# Varying a minibinder against a YhaV family toxin

Target, a type II toxin-antitoxin system YhaV family toxin from Gemmatimonadota bacterium (possibly one domain of it): MPRSRKPPPAPERNGWRLYAWTEFARQLAALRSEVEELRRRDPSTYERHPKTKLLAAVRRLILEVIPRDPGAEEFRQGSTLGPAHRHWFRAKFSQRFRLFYRFHSARKIIIYTWMNDESTLRKHGSKRDPYSLFRTMIERGTPPSDFDDLLRQSGSLNLPD

Starting binder, 63 residues: MDYTEAFNFVVANFDFVSNEDFKKFFKLDHEAYLSGDPKYVKKFEKFYKKLKKKAEKKKKKAQ

A model of the two together, with the target as the first chain:
């Protein structure tokens, strides 16, 4: 049937196709749902809410800032995640957030993987810094280190307006 | 079930979650997400509740 549902194509920004690993897609969907509920509850004030501002910052970062130059020096973490993990990049935003991602220059693909919030992790009992936690995730194989395995666990970035 | 909260708990408590349990947690999480089927969601929820209890017990003993 011509009505079969296929995933939408990845959005393209500055020649880069944009993907979200499963966990980032969930983080983004949850944040969007929170903001939509705030908007329904109080349309005249929701724009001032911290969650609304966070969503705007994330949208700008993943749709505009990073795709301008995903390999820019400001996004390099060097060997902070360990010498085997230099192909991981991160963007700092909104004071406390880190967004981890990878990209593939020849294929022009960016995969956003995970963002963390120190206050949320602290509520769950962590005193570890965001790099230490993400390093442990990588070393346990989630996200996978192989780019094609990571892409297979990823979908097109979904940020409908 | 709040998948983001469950993932945050596991990440924040890596010291009390075995590598085997973390891998199974992610596998079941991914299957529940992809399917959207209540059967897989319930399977994930059952496993997560068990994992959380184990992690909290280990954390208490480490104090």
């Amino acid at each position: 049937m011509p009505r079969s549902r296929k995933p939408p194509p990845a959005p393209e920004r500055n020649g880069w196709r944009l993907y979200a690993w499963t966990e980032f897609a969930r983080q983004l969907a949850a944040l969007r749902s929170e903001v939509e509920e705030l908007r329904r509850r109080d349309p005249s004030t929701y724009e001032r809410h911290p969650k609304t501002k966070l969503l705007a910052a994330v949208r700008r970062l993943i749709l505009e800032v990073i795709p301008r130059d995903p390999g820019a020096e400001e996004f390099r973490q060097g060997s902070t995640l360990g010498p085997a993990h230099r192909h991981w990049f991160r963007a700092k935003f909104s004071q406390r957030f880190r967004l981890f991602y990878r990209f593939h220059s020849a294929r022009k693909i960016i995969i956003y993987t995970w963002m963390n919030d120190e206050s949320t992790l602290r509520k769950h009992g962590s005193k570890r810094d965001p790099y230490s936690l993400f390093r442990t995730m990588i070393e346990r194989g989630t996200p996978p280190s192989d780019f094609d395995d990571l892409l297979r666990q990823s979908g097109s970035l979904n940020l409908p307006d | 079930m709040d998948y983001t909260e469950a993932f945050n708990f596991v990440v924040a408590n890596f010291d009390f979650v075995s590598n085997e349990d973390f891998k199974k947690f992610f596998k079941l999480d991914h299957e529940a997400y992809l399917s959207g089927d209540p059967k897989y969601v319930k399977k994930f929820e059952k496993f997560y509740k068990k994992l959380k209890k184990k992690a909290e017990k280990k954390k208490k003993k480490a104090q």

The target site combines helical residues, including T22, E23, R26, T120, H124, L133, M137 and R140, with strand residues W21 and W114 and loop residues such as R128 and T142. The binder meets it with its first two helices and the loop between them.

Every structure and binding verdict here comes from computation, not experiment. Each variant is built on and compared with the reference, the best design up to that point.

## Y3K

What happens when lysine replaces Y3 in the binder's first helix?

Prediction: The change is neutral, and the reference stays. Y3 rests against target R26, which lysine only grazes. Binder T4 picks up R26, while binder F7 loses target W114. The ring at position 3 seems dispensable.

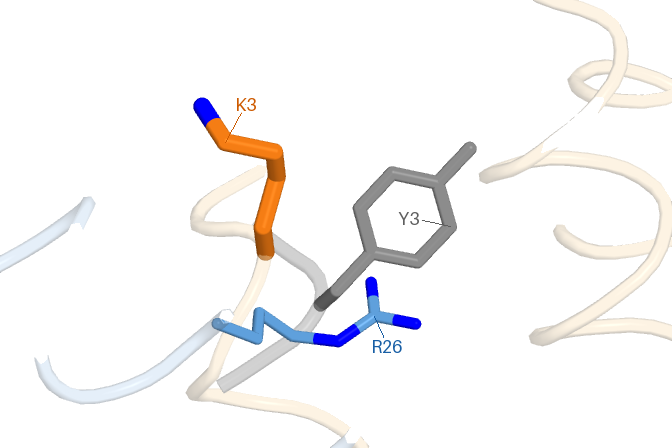
Y3K beside target R26, with the old side chain gray, the new one orange and target residues blue. These views use one predicted model apiece and draw its polar contacts as dashes; the description keeps to bonds found in a majority of the models.

## F7E

How does glutamate fare in place of F7, in the same helix?

Prediction: F7E underperforms in silico and is dropped. F7 packs against target E23, W114 and M137, whereas the variant has no reliable placement. A carboxylate probably suits neither the greasy W114 and M137 nor the negative E23.

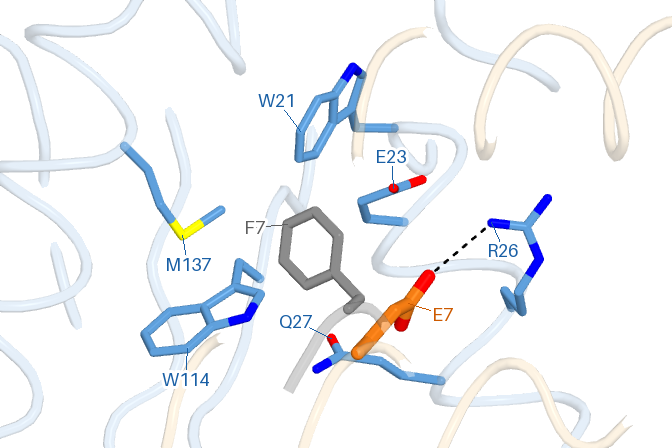
F7E with target E23, W114 and M137.

## V17A and Y33I

What follows from smaller side chains at loop position 17 and second-helix position 33?

Prediction: The pair is deleterious and is discarded. In the reference, V17 hydrogen-bonds through its backbone to target R140, and Y33 lies against target T22 and R26. The variant's pose is uncertain. Alanine keeps the backbone groups, so losing the flat ring is a tempting explanation, but neither change is tested alone.

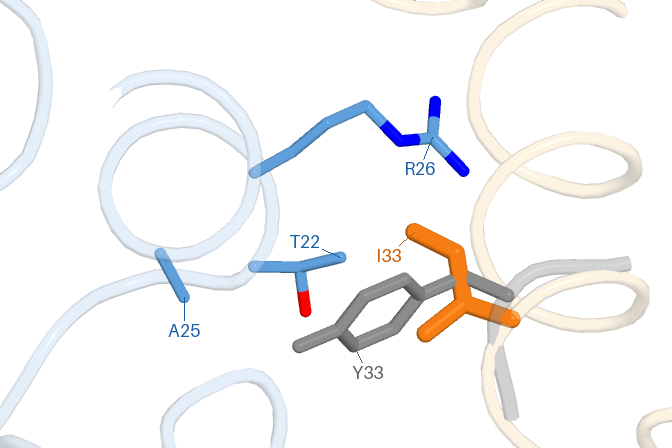
Y33I with target T22, A25 and R26.

## F7N, F9S and N19Q

What if two first-helix phenylalanines turn polar and N19, in the second helix, lengthens?

Prediction: This variant underperforms, so the reference stands. F7 ordinarily covers target E23, W114 and M137, F9 touches target H124, and N19 touches target R140. No dependable pose remains. Removing two rings plausibly costs hydrophobic packing, though the blame cannot be divided.

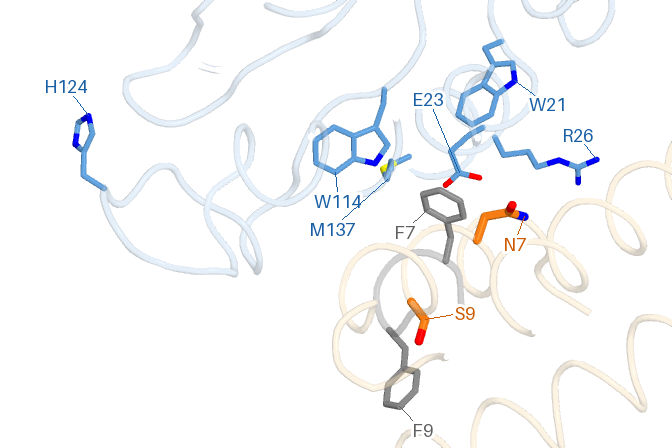
F7N and F9S with target E23, W114, H124 and M137.

## Y33F

Does it matter if binder Y33 loses its hydroxyl?

Prediction: Y33F is beneficial and becomes the reference. Phenylalanine keeps target T22 and R26 and adds A25. Elsewhere, binder H30 gains target W21 and binder V11 loses target M137. A less polar ring probably sits more comfortably against the methyl groups of T22 and A25.

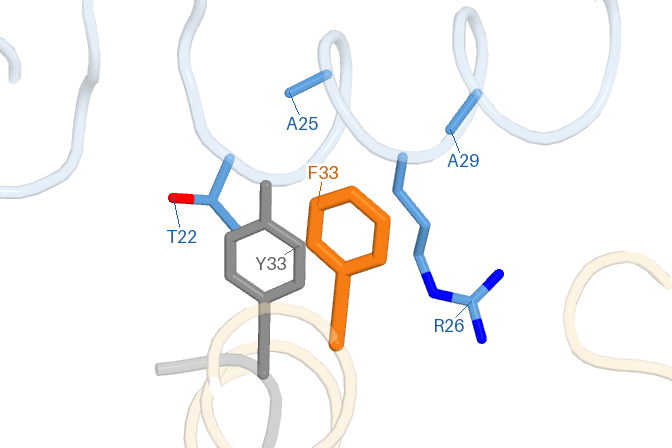
Y33F with target T22, A25, R26 and A29.

## F7Y and Y40L

What comes of adding a hydroxyl to F7 while replacing Y40 in the third helix?

Prediction: The combination is strongly deleterious and is set aside. F7 packs on target E23, W114 and M137, Y40 has no steady contact with the target, and the variant cannot be placed with confidence. The hydroxyl could be hard to accommodate, or Y40L could disturb the binder's fold; the contacts do not decide.

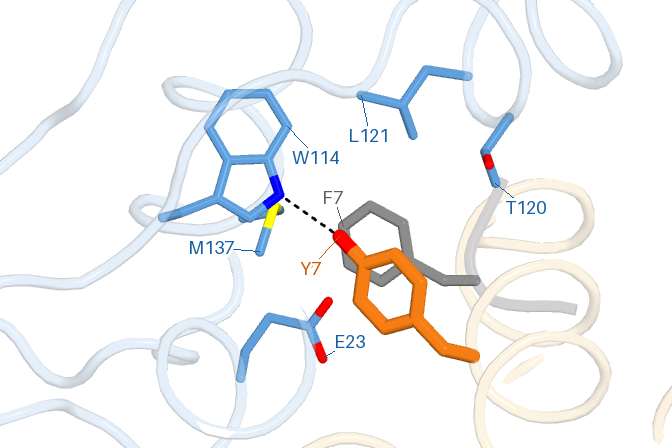
F7Y with target E23, W114 and M137.

## V11L

How does a slightly longer side chain do at first-helix position 11?

Prediction: Leucine underperforms, and valine stays. V11 touches target L133, whereas L11 reaches target W114 and M137 instead, and binder F7 loses M137. The larger residue may compete with its neighbour for the same hydrophobic surface.

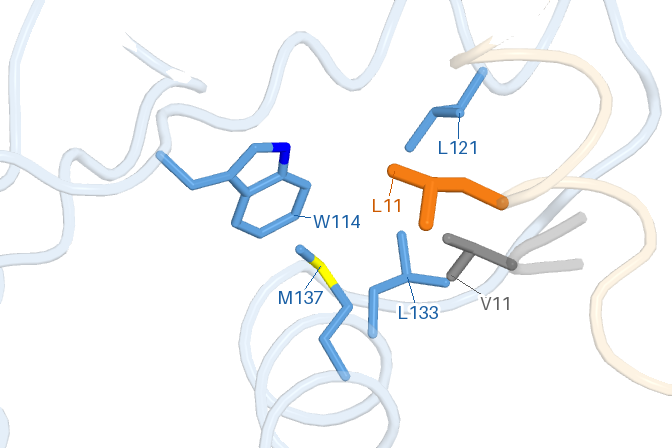
V11L with target W114, L133 and M137.

## F7M and F26Q

Can flexible side chains stand in for F7 and the second helix's F26?

Prediction: The variant underperforms by a wide margin and is not kept. Both rings contact target E23 and M137, with F7 also reaching W114 and F26 reaching T142. Without them, the model finds no convincing pose. They probably form a shared hydrophobic surface, although their separate contributions are unresolved here.

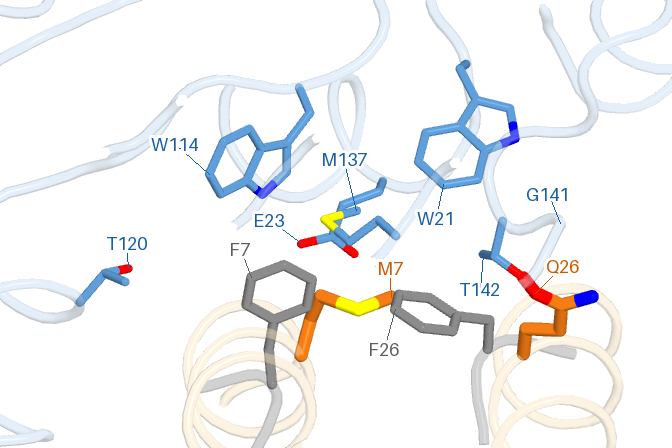
F7M and F26Q with target E23, W114, M137 and T142.

## N8K, V11L and D29Y

What do three larger residues across the first two helices do?

Prediction: Together they are strongly deleterious, and none is retained. In the reference, N8 touches target T120 and L121, V11 touches target L133, and D29 forms a salt bridge with target R26 while lying near target E23. The variant's placement is unreliable. V11L already underperforms alone, so this says little about lysine or tyrosine individually.

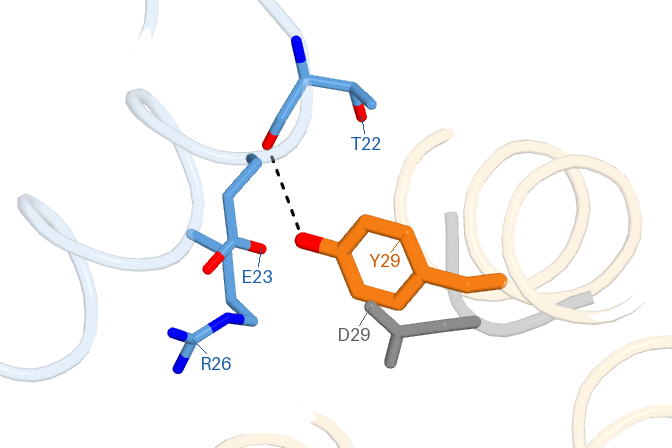
D29Y with target T22, E23 and R26.

## F26E

What is the effect of glutamate at binder position 26?

Prediction: F26E is strongly deleterious, leaving the reference in place. The ring lies against target E23, M137 and T142, and no trustworthy pose survives its replacement. Glutamate likely both strips packing from M137 and brings negative charge close to E23.

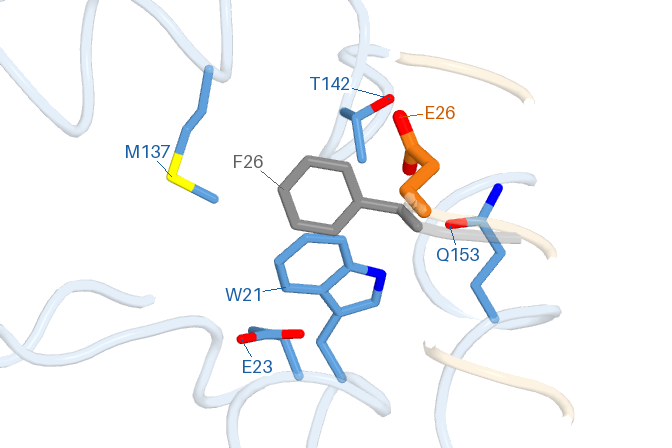
F26E, laid onto the earlier design's pose, with target E23, M137 and T142.

## T4P, F14W and N19E

How does the binder respond to proline in its first helix, tryptophan in the loop and an acid in its second helix?

Prediction: The trio falls far short in silico and is dropped. T4 has no steady target contact, but F14 packs on target T136 and R140, and both its backbone and N19 hydrogen-bond to R140. The variant docks without confidence. Proline may distort the helix or tryptophan crowd the loop; pairing glutamate with R140, if it happens, is not enough.

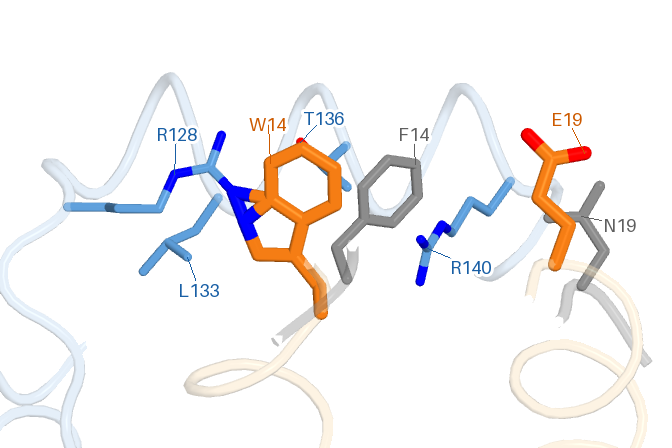
F14W and N19E with target R128, L133, T136 and R140.

## D29N

What happens when binder D29 becomes its uncharged amide?

Prediction: D29N outperforms the reference and replaces it. Aspartate forms a salt bridge with target R26 but sits near the like-charged target E23. Asparagine holds R26 through side-chain and backbone hydrogen bonds, so relief from repulsion probably outweighs the lost salt bridge. Binder T4 gains target R26 and Q27, and V11 regains target M137, while binder H30 loses target W21 and T22.

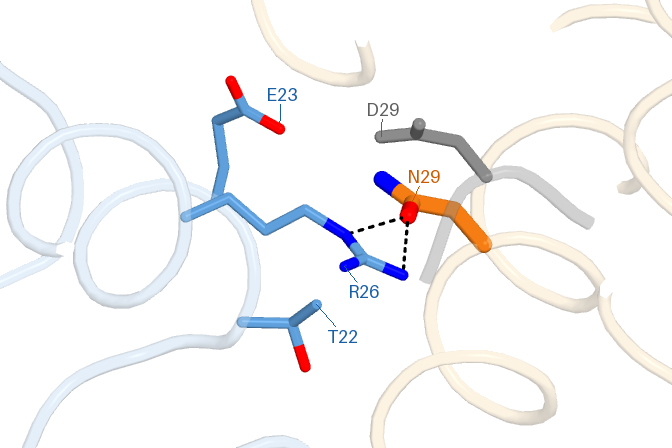
D29N with target T22, E23 and R26.

## F7Y and V11L

How do these two first-helix changes behave together?

Prediction: The pair is strongly deleterious and is discarded. Y7 keeps target E23 and W114 and hydrogen-bonds to W114, but gives up F7's contacts with target W21 and M137. Position 11 also leaves M137, as leucine settles on W114 and L133. Binder T4 and N8 lose contacts, while binder F26 and H30 gain some. Uncovering M137 or crowding the two enlarged residues may explain the loss.

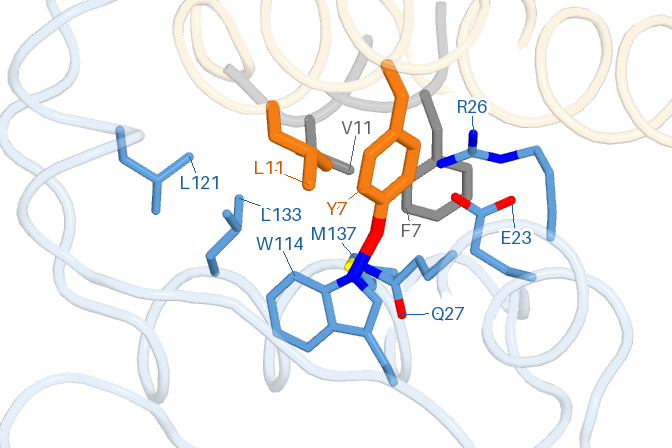
F7Y and V11L with target E23, W114, L133 and M137.

## F7Y, E20K and N29M

What if tyrosine at 7 comes with two changes in the second helix?

Prediction: The combination is beneficial, and all three enter the reference. The pose shifts. Y7 packs on target E23 and hydrogen-bonds to W114, giving up packing on W21, W114 and M137. M29 lies against target R26 in place of asparagine's hydrogen bonds, and position 20 has no steady contact before or after. Binder V11 and F14 gain target L133 and binder F26 gains E23, while T4 and E5 lose their contacts with target R26, Q27 and H124.

Methionine may suit the aliphatic stem of R26, but no single change can take the credit. Tyrosine's value apparently depends on its company.

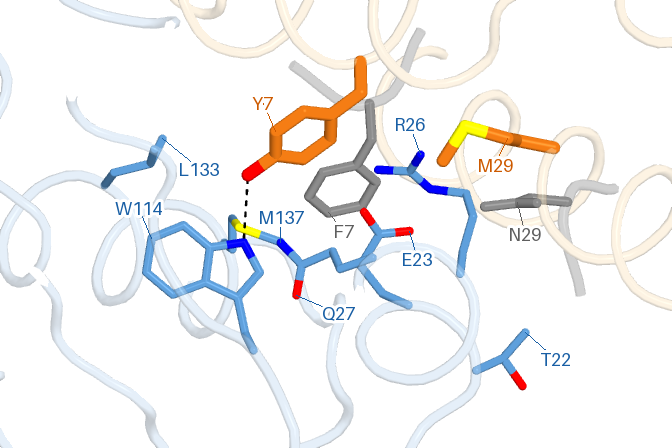
F7Y and N29M with target E23, R26, W114 and M137.

## F22R

Can arginine take the place of F22 in the binder's second helix?

Prediction: F22R underperforms heavily, so phenylalanine remains. The ring packs on target M137 and R140, and the variant has no credible pose. Arginine would likely put one positive charge against another while withdrawing hydrophobic cover from M137.

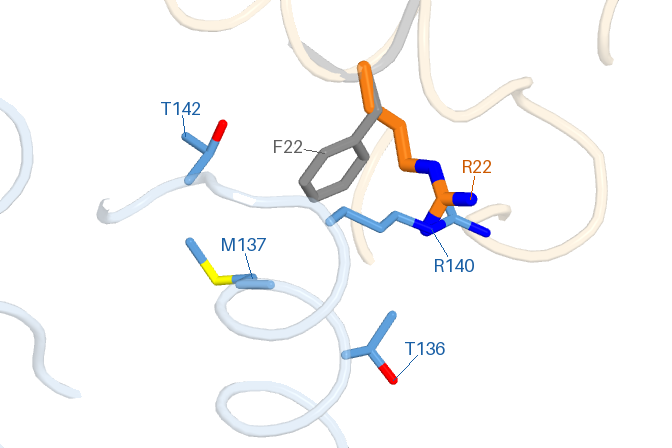
F22R, laid onto the earlier design's pose, with target M137 and R140.

## N8H and F33W

What results from histidine at binder position 8 and tryptophan at 33?

Prediction: This variant outperforms in silico and becomes the reference. N8 only touches target T120, whereas H8 packs against and hydrogen-bonds to both T120 and target D117. W33 keeps target T22, A25 and R26 but loses A29, and binder N19 loses its hydrogen bond to target R140. Histidine's new bonds offer a plausible explanation, though its effect is not isolated.

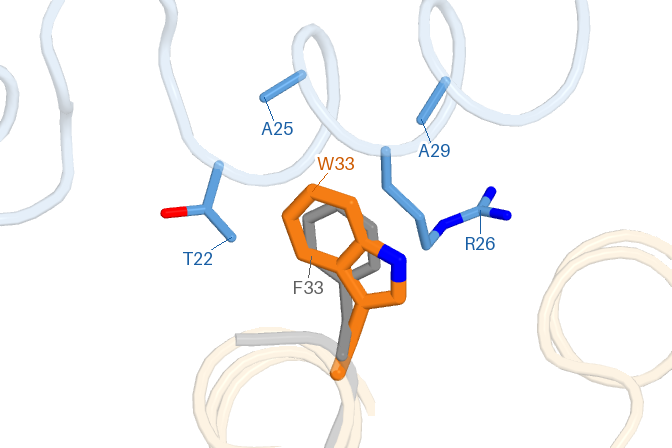
F33W with target T22, A25, R26 and A29.

## F22Y and W33F

What if binder F22 gains a hydroxyl and position 33 returns to phenylalanine?

Prediction: The pair is neutral, and the reference is unchanged. Y22 keeps target M137 and R140 and adds packing on T142 and a hydrogen bond to its backbone. F33 recovers target A29. Binder Y3 gains target R26, and S18 and N19 bond to R140, while Y7 loses target E23. The contacts do not explain why these gains bring no net benefit.

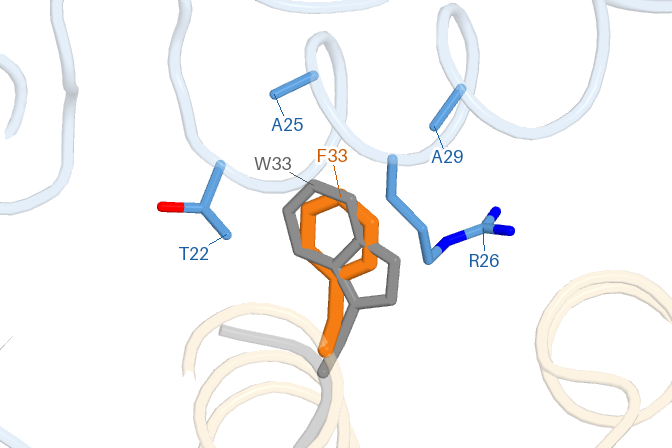
W33F with target T22, A25, R26 and A29.

## What this target wants from a binder

The best design overall carries F7Y, N8H, E20K, D29M and Y33W. It far outperforms the start in silico, with a confidently predicted interface.

Final binder: MDYTEAYHFVVANFDFVSNKDFKKFFKLMHEAWLSGDPKYVKKFEKFYKKLKKKAEKKKKKAQ

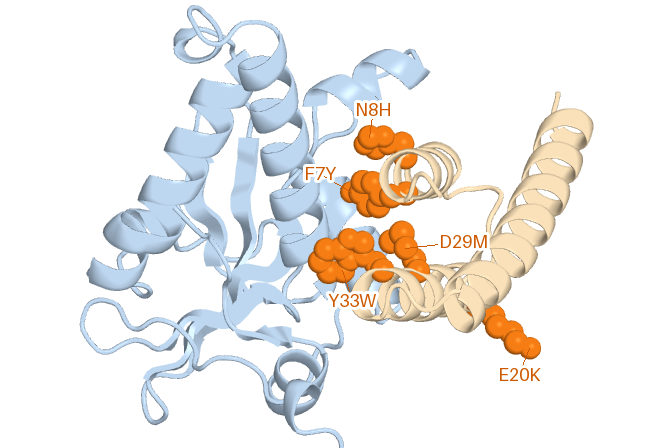
The final complex, with the target pale blue, the binder pale orange and side chains that differ from the start as orange spheres.

The predictions favor aromatic rings at binder positions 7, 22 and 26, around target E23, W114, M137, R140 and T142. Phenylalanine serves at all three, while tyrosine at 7 succeeds only alongside E20K and N29M. Position 11, near target L133, does better with compact valine than with leucine. The loop at F14 and V17 holds target R140 through backbone hydrogen bonds in the best design.

Toward target T22, A25 and R26, the predictions favor a largely nonpolar ring at binder position 33, phenylalanine or tryptophan. Position 29 prefers an uncharged partner for R26: asparagine or, in combination, methionine. Histidine at 8, bonding to target D117 and T120, also belongs to an improved variant.

The models argue against acids near target E23 (binder positions 7, 26 and 29), arginine facing target R140 at position 22, and trading the central rings for small or flexible side chains.